Biochemist: How does a binder grip a surface where greasy leucine and methionine side chains lie beside charged residues and backbone groups that need hydrogen-bond partners? That is the problem posed by our target, an RND efflux pump membrane fusion protein barrel-sandwich domain-containing protein from the FCB group.

The target sequence, possibly a single domain, is MSLLPKTTGALIRQVTPYTVHGQPYLQIHYSLVGAENEMREARLGTEAAYANIKDGDQVALYTLMNTVTKIEKVG

The starting 77-residue minibinder is SYLLRFAKRVIRLRERFPGFFRNLKRVARRLLNIIRRRENGDEDDDDDEEDDITDEEIRILLQSILAQVLEFIRKLQ

Predicted structure:
């Protein structure tokens, strides 16, 4: 909805590493807090997340122009 | 201006790490396209009703991109 920067709470459901031309990426499935029955997906370079991100983690999603650009662990 | 110079410097650093900034690169490219269209005098009513992003909002988004990149660079050191 808003294109401005925002932070949204989420639960990581699945993390699938992959590579493109030798560069590491993560395919991340997650659900937003308050909409736990809706599965969502984001793809980002490993630099935009944190080490050992895994299913079950509670995170903060940072979005710019409705694009997830960074994921940080909560707590 | 100062922010534009920072954005260009960030883009140059990104060229050295082509896989690191997938989504930041996409957002920055969308913003640069918007800026270029406005500077070329392509003014119509596109901005008025349905998807208004202001110059101030563009600046806020660029600052957020720069902050995320600088944080990553600091962690590399």

Structural biologist: All structures and binding effects here are computed, not measured. In the starting model, the binder's second helix lies against target R43, M65, T67 and T69, and the loop before it meets target E47. The fourth helix sets binder L61 among target L4, P5, L64 and M65, then runs on toward target K70 and E47.

Biochemist: Round one changes the binder by L to M at position 24, I to W at position 65 and E to V at position 71. Does that undermine what the starting design does well?

Structural biologist: Yes, severely, the prediction says. Originally L24 rests on target T69, I65 grazes target L64, and E71 forms a salt bridge with target K70. The variant cannot be placed reliably, so added bulk and a lost charge pair are only suspects.

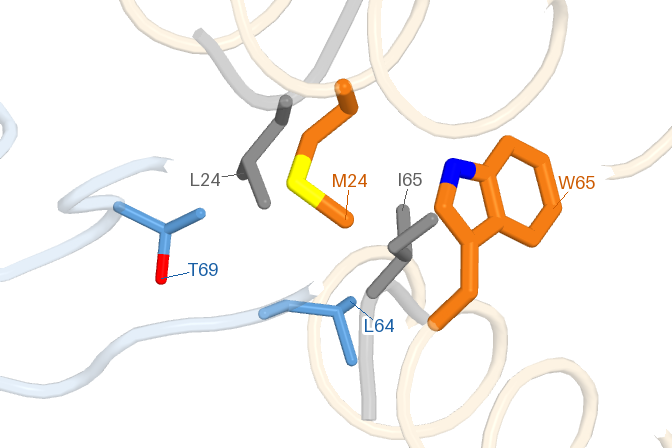
L to M at position 24 and I to W at position 65, with old side chains gray, new ones orange, and target L64 and T69 blue. Only one of the repeated predictions is pictured each time, with dashes for its possible hydrogen bonds; the text counts only contacts that most of the models share.

Biochemist: Do F to H at position 20 and I to Y at position 34 favour binding or disfavour it?

Structural biologist: They are predicted to disfavour it strongly. F20, in the loop, leans on target E47, while I34 in the second helix just reaches target M65. No dependable arrangement emerges for the variant, and I cannot divide the blame.

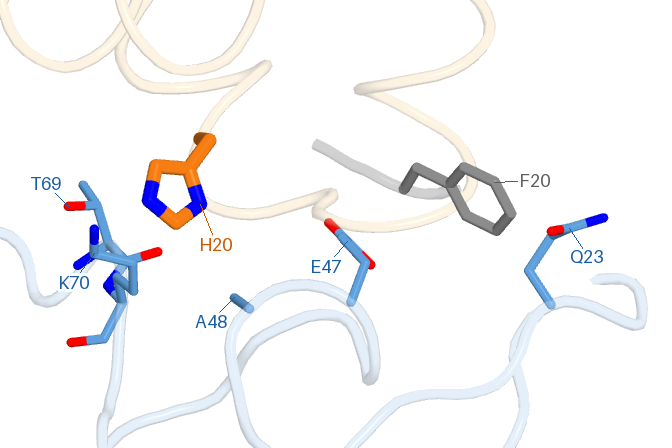
F to H at position 20, overlaid on the earlier pose, with target Q23, E47, A48, T69 and K70.

Biochemist: Any binding penalty from I to L at position 53?

Structural biologist: None; it's a predicted bonus, and this becomes the current lead. The isoleucine, in the loop before the fourth helix, has no lasting contact, whereas leucine settles against target L3. Moving the side chain's branch outward probably lets the two hydrophobic surfaces meet.

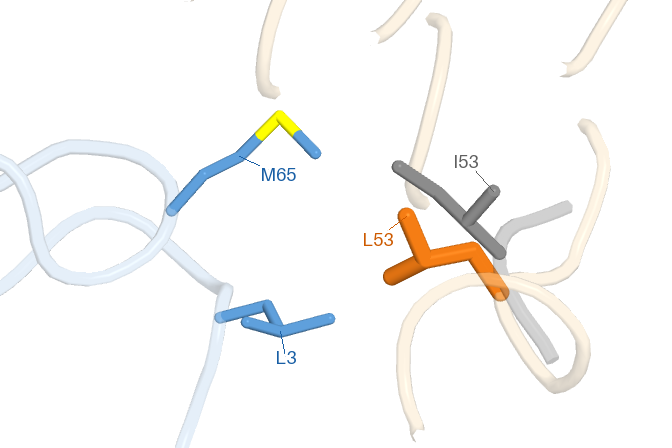
I to L at position 53, with target L3 and M65.

Biochemist: After F to L at position 20, F to W at position 21 and E to D at position 50, does the binder hold on more or less avidly?

Structural biologist: Much less avidly, by prediction. In the current lead, F20 touches target E47 and hydrogen-bonds to it through the binder backbone, F21 brushes it, and third-helix E50 lies against target L3 and M65. Resizing these side chains may spoil the fit, but the new contacts are uncertain.

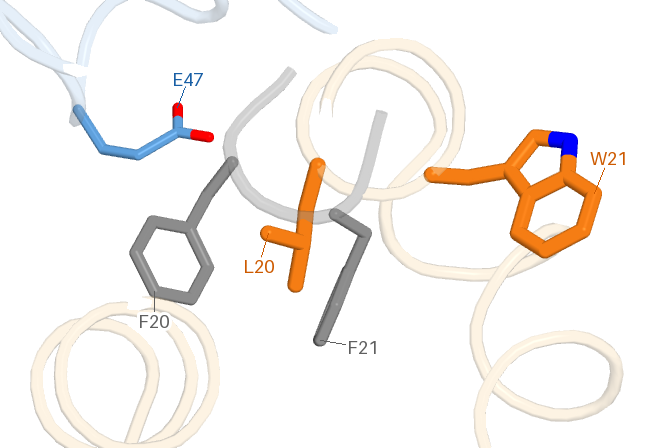
F to L at position 20 and F to W at position 21, with target E47.

Biochemist: Can P to R at position 18 with L to E at position 53 be regarded as beneficial?

Structural biologist: No, the pair is modelled as highly detrimental, with no trustworthy bound position. Loop residue P18 normally meets target Q23, and L53 meets target L3. A carboxylate should suit that leucine poorly, though losing the proline could matter too.

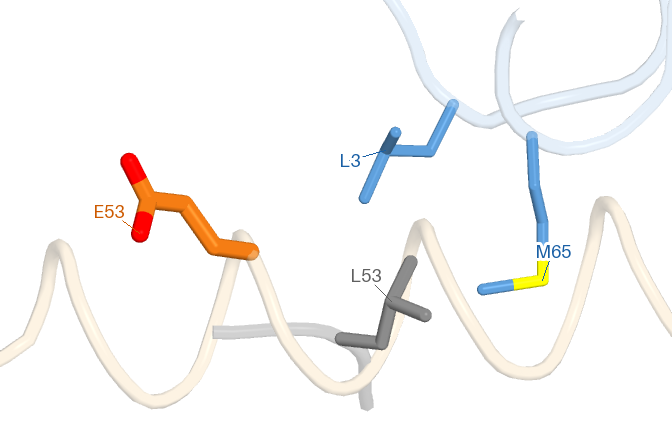
L to E at position 53, overlaid on the earlier pose, with target L3 and M65.

Biochemist: What are E to R at position 49, Q to E at position 68 and E to H at position 71 likely to do to binding?

Structural biologist: The expectation is that they diminish it greatly. E49 skims target M1 and L3, Q68 hydrogen-bonds to target T69, and E71 pairs with target K70. Each replacement alters charge, which may upset these contacts, but the variant's placement is too doubtful to tell.

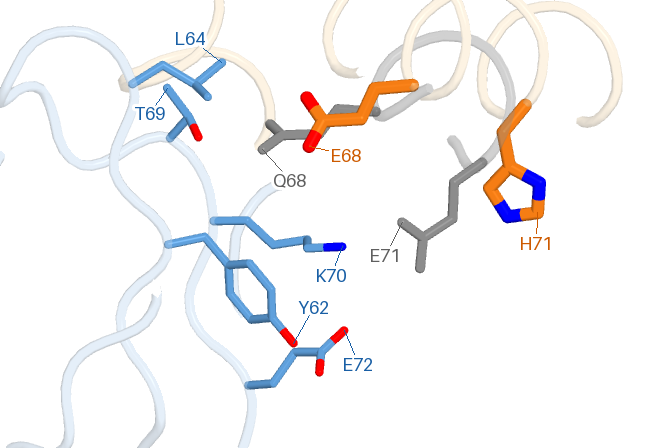
Q to E at position 68 and E to H at position 71, overlaid on the earlier pose near target T69, K70 and E72.

Biochemist: Does P to L at position 18 undermine what the current lead does well?

Structural biologist: Yes, predicted binding falls sharply. Proline sits against target Q23, and with leucine the binder finds no convincing position. Since the round with arginine here also fares badly, I infer that proline's rigid ring helps shape the loop.

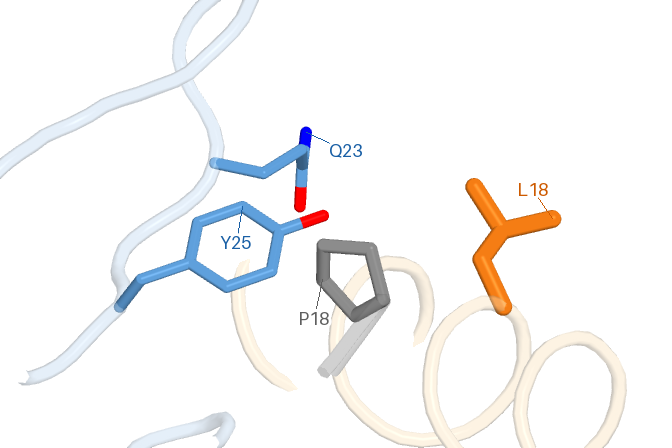
P to L at position 18, overlaid on the earlier pose, with target Q23 and Y25.

Biochemist: Does G to V at position 19 favour binding or disfavour it?

Structural biologist: Disfavours it, in the model. Both residues only graze target Y25, G45 and E47, so contacts don't explain the loss. Perhaps the loop needs a backbone shape that glycine adopts more easily.

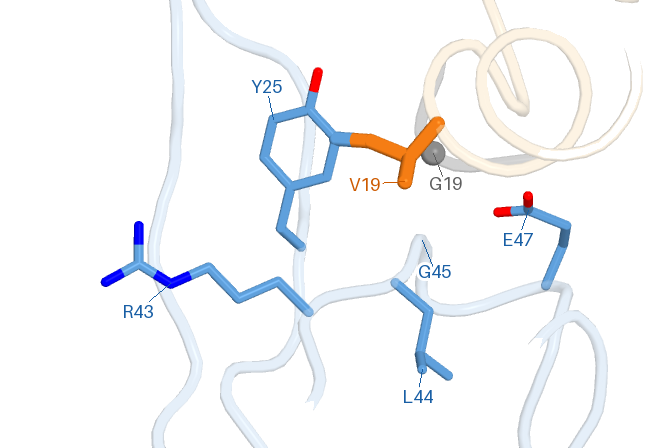
G to V at position 19, with target Y25, G45 and E47 among the residues drawn.

Biochemist: Any penalty from G to R at position 19 with R to E at position 30?

Structural biologist: Yes, a large computed penalty, and no credible complex. R30 in the second helix lies along target M65, hydrogen-bonding to its backbone and to target T67. Glutamate cannot donate hydrogen bonds as arginine does, but removing the loop glycine may also contribute.

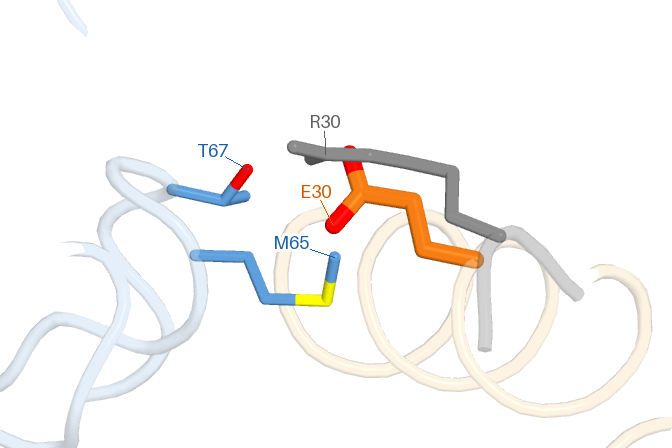
R to E at position 30, overlaid on the earlier pose, with target M65 and T67.

Biochemist: After F to H at position 20 and F to Q at position 72, is binding more or less avid?

Structural biologist: More avid, the prediction suggests, and both join the current lead. Each phenylalanine rests against target E47. H20 keeps that contact and hydrogen-bonds to target Q23 and E47, while Q72 in the fourth helix touches target E47 and A48. Elsewhere, the backbone of binder G19 gains a hydrogen bond to target Y25, and binder K75 gains one to the backbone of target E47.

Polar side chains plausibly suit these acidic surroundings. Yet the same histidine appears in the unsuccessful second round, so its companions matter and it cannot take the credit alone.

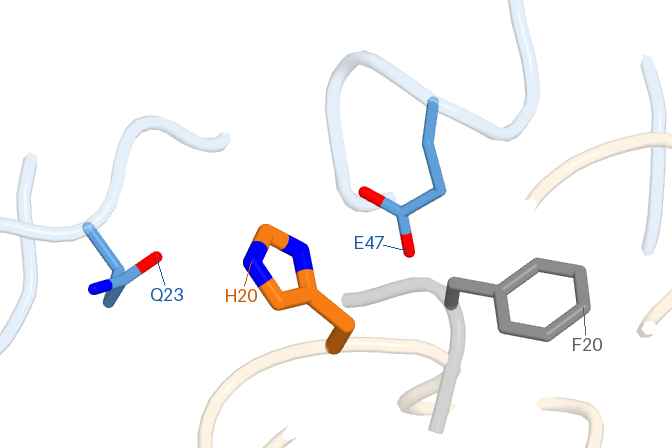
F to H at position 20, with target Q23 and E47.

Biochemist: Are K to R at position 25, D to L at position 46 and D to R at position 52 beneficial for engaging the target?

Structural biologist: Yes, they are predicted to be, and all are carried forward. They sit in the second helix, a loop and the third helix, respectively, and none holds a target contact before or after. The binder becomes less negative, which might matter, but the interface offers no explanation.

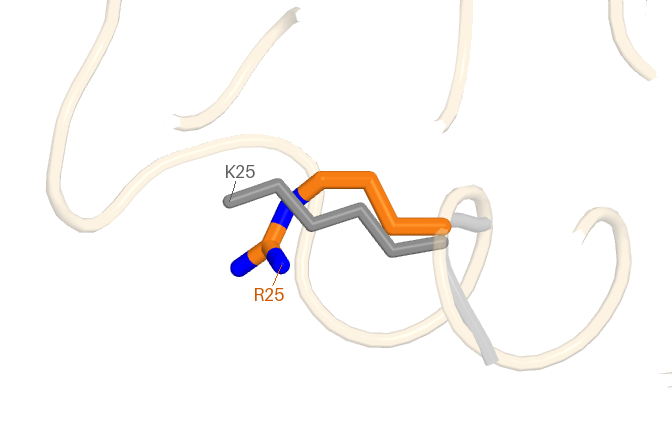
K to R at position 25, with no target residue near enough to draw.

Biochemist: What are E to I at position 57 and E to Y at position 71 likely to do?

Structural biologist: Likely diminish binding, and by a wide predicted margin. Along the fourth helix, E57 contacts target L4 and E71 pairs with target K70. Tyrosine cannot keep that salt bridge, a plausible cost, although the variant yields no reliable structure of the complex.

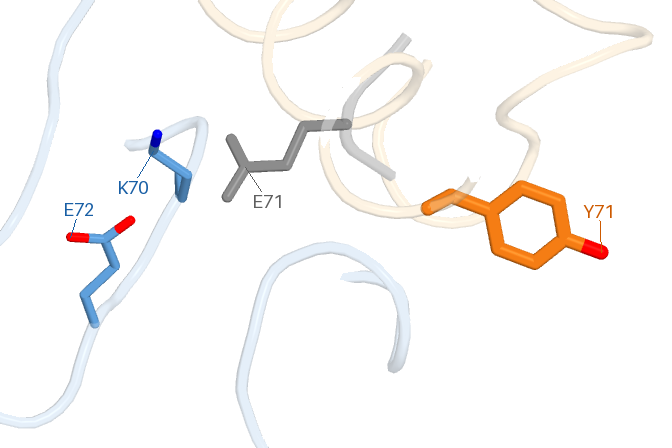
E to Y at position 71, overlaid on the earlier pose, with target K70 and E72.

Biochemist: Do L to E at position 24, E to Q at position 71 and K to R at position 75 undermine the current lead?

Structural biologist: Yes, modelled binding is far weaker. E24 still meets target T69, but puts a charge where leucine had none. Q71 loses the bridge to target K70. Position 75 gives up hydrogen bonds to the backbone of target E47 and A49, and its arginine pairs with target E72 while approaching the like charge of target K70. The new salt bridge apparently cannot offset the rest.

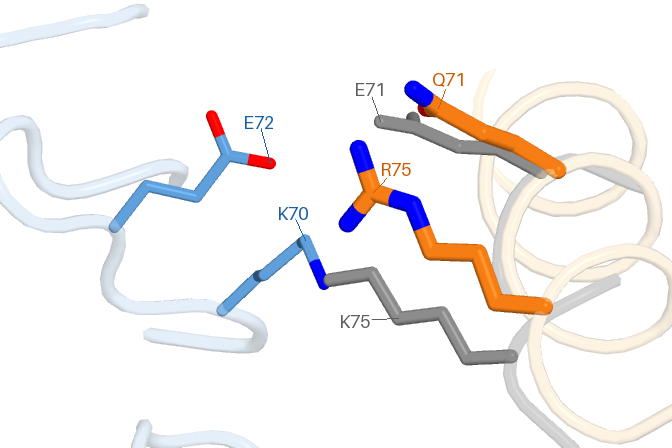
K to R at position 75 and E to Q at position 71, with the old binder overlaid on the new pose beside target K70 and E72.

Biochemist: Do F to I at position 21, E to K at position 50 and L to I at position 53 favour binding or disfavour it?

Structural biologist: They disfavour it heavily, as computed. I21 keeps the backbone hydrogen bond to target E47 but loses phenylalanine's packing there. K50 abandons glutamate's contacts with target L3 and M65, and I53 scarcely reaches target L3. That reversal of an earlier gain probably accounts for some of the damage.

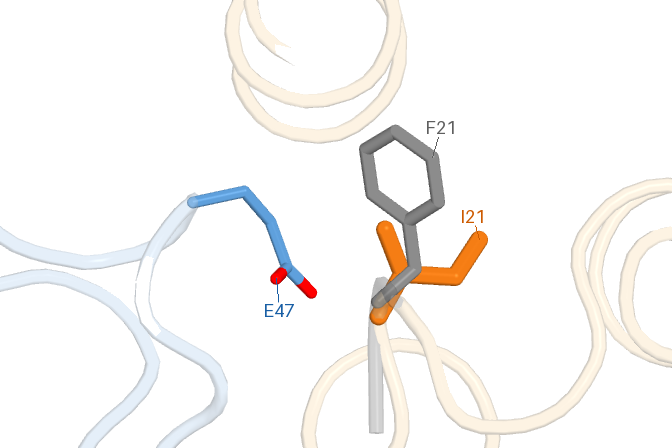
F to I at position 21, with target E47.

Biochemist: Any penalty from E to M at position 57 and L to S at position 61?

Structural biologist: Yes, a steep one is predicted, leaving the binding geometry unresolved. E57 touches target L4, and L61 nestles among target L4, P5, L64 and M65. Small, polar serine would probably leave that hydrophobic patch poorly covered, though its effect isn't isolated.

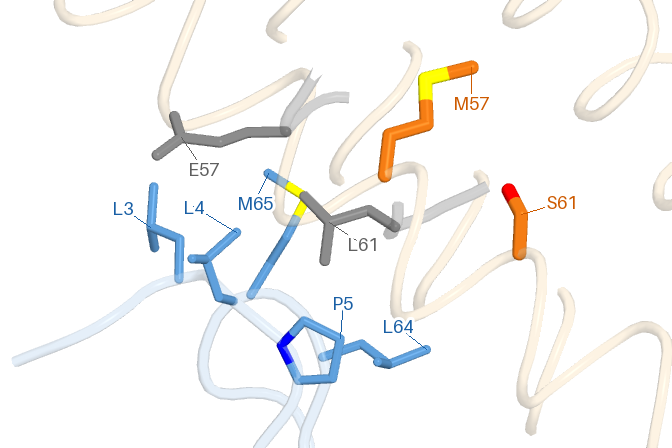
L to S at position 61 and E to M at position 57, overlaid on the earlier pose near target L4, P5, L64 and M65.

Biochemist: After R to I at position 14 and F to L at position 21, does it bind more or less avidly?

Structural biologist: More avidly, according to the model, so the current lead takes both. Position 14, in the first helix, has no persistent target contact either way. L21 preserves both the packing and the backbone hydrogen bond with target E47, where isoleucine keeps only the bond. Binder H20 lets go of target E47 and bonds to target Q23. The loop may sit better, but either replacement could be responsible.

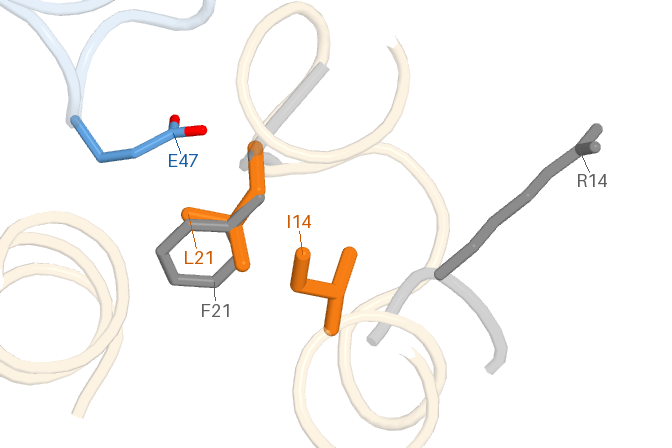
F to L at position 21 and R to I at position 14, with target E47.

Biochemist: Can E to Q at position 49 be regarded as beneficial?

Structural biologist: No, it is predicted to be detrimental. Glutamine keeps this third-helix position against target L3 and adds contact with target M1, including a hydrogen bond to its backbone. However, binder G19, H20 and R22 lose hydrogen bonds to target Y25, Q23 and R43, respectively, as R22 shifts to other partners. A local gain seems to be outweighed by rearrangement elsewhere.

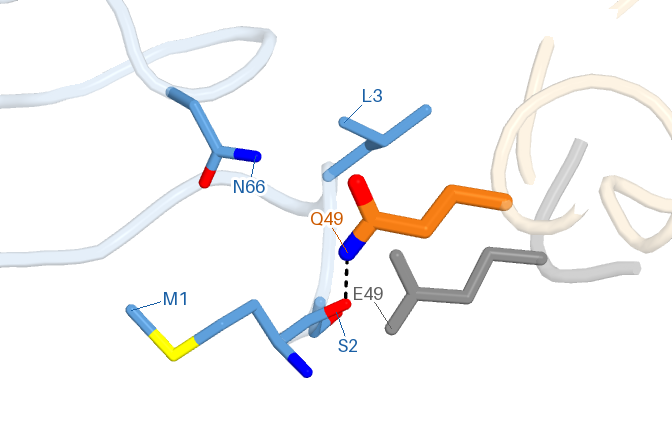
E to Q at position 49, with target M1, S2, L3 and N66.

Biochemist: What should we expect from I to V at position 34, L to V at position 61 and Q to E at position 68?

Structural biologist: Greatly diminished binding is the prediction. V34 loses a faint contact with target M65. The shorter V61 retains target L4 and M65 but misses P5 and L64. E68 trades a hydrogen bond with target T69 for a salt bridge with target K70, which apparently fails to make up for the thinner packing.

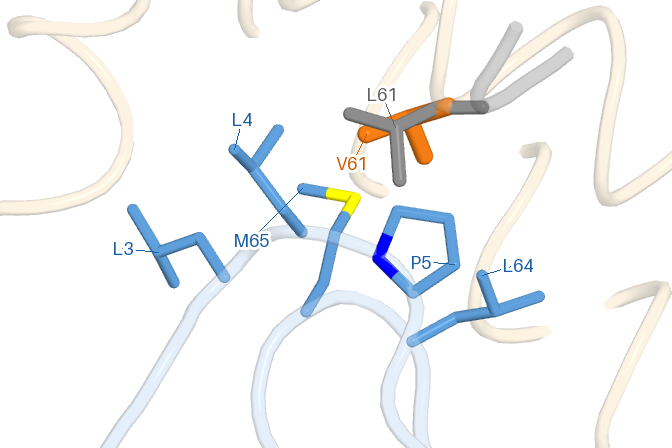
L to V at position 61, with target L3, L4, P5, L64 and M65.

Biochemist: Do R to N at position 22 and Q to E at position 63 undermine the current lead?

Structural biologist: No, the variant keeps pace in the prediction, though it isn't adopted. R22 lies against target Y25 and R43 and hydrogen-bonds to the latter's backbone. N22 instead hydrogen-bonds to target Y25, perhaps an even trade. Position 63, in the fourth helix, makes no stable target contact with either residue.

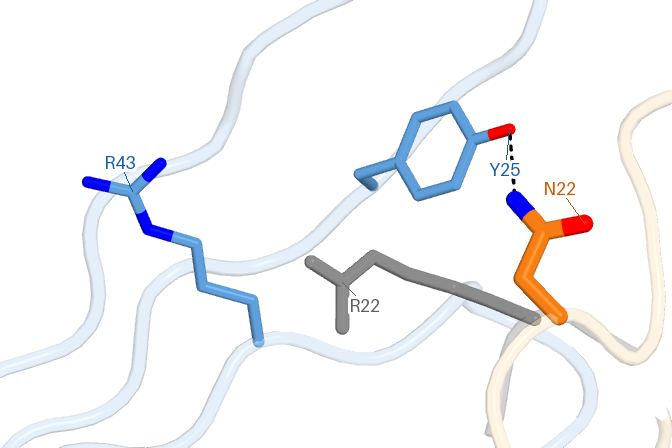
R to N at position 22, with target Y25 and R43.

Biochemist: Which design comes out best overall?

Structural biologist: The one from round sixteen, with a confidently modelled interface and far better predicted binding than the start. It carries I14, H20, L21, R25, L46, R52, L53 and Q72.

Its sequence is SYLLRFAKRVIRLIERFPGHLRNLRRVARRLLNIIRRRENGDEDDLDDEEDRLTDEEIRILLQSILAQVLEQIRKLQ

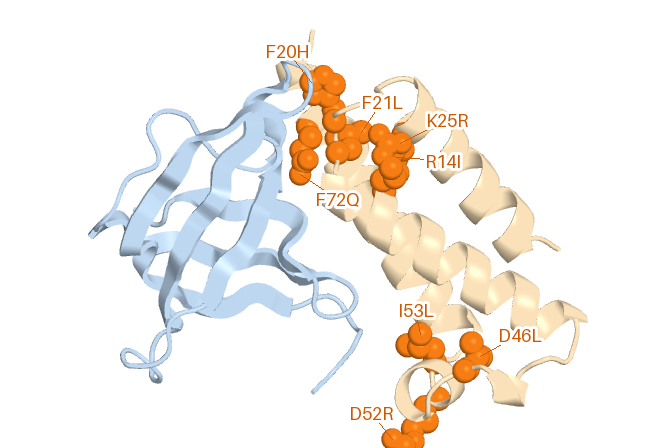
The whole final complex, with the target pale blue, the binder pale orange, and side chains that differ from the start as orange spheres.

Biochemist: So what does this target want from a binder?

Structural biologist: The predictions favour well-fitted hydrophobic side chains over its greasy patch: binder L53 against target L3, and binder L61 among target L4, P5, L64 and M65. Around them, the best design supplies hydrogen bonds to the target backbone from N23, R30 and K75, while binder Q68 bonds to target T69 and binder E71 pairs with target K70. Near target Q23, Y25 and E47, the favoured combination keeps binder P18 and G19, with polar H20 and Q72 and a leucine at 21.

They argue against leucine at binder position 18, valine at 19 and glutamine at 49, each unfavourable on its own. More tentatively, because these replacements come in groups, they discourage shrinking L61, putting acids at 24, 30, 53 or 68, and removing the charge at 71. An added hydrogen bond or salt bridge is no assurance of better predicted binding when established contacts are lost along the way.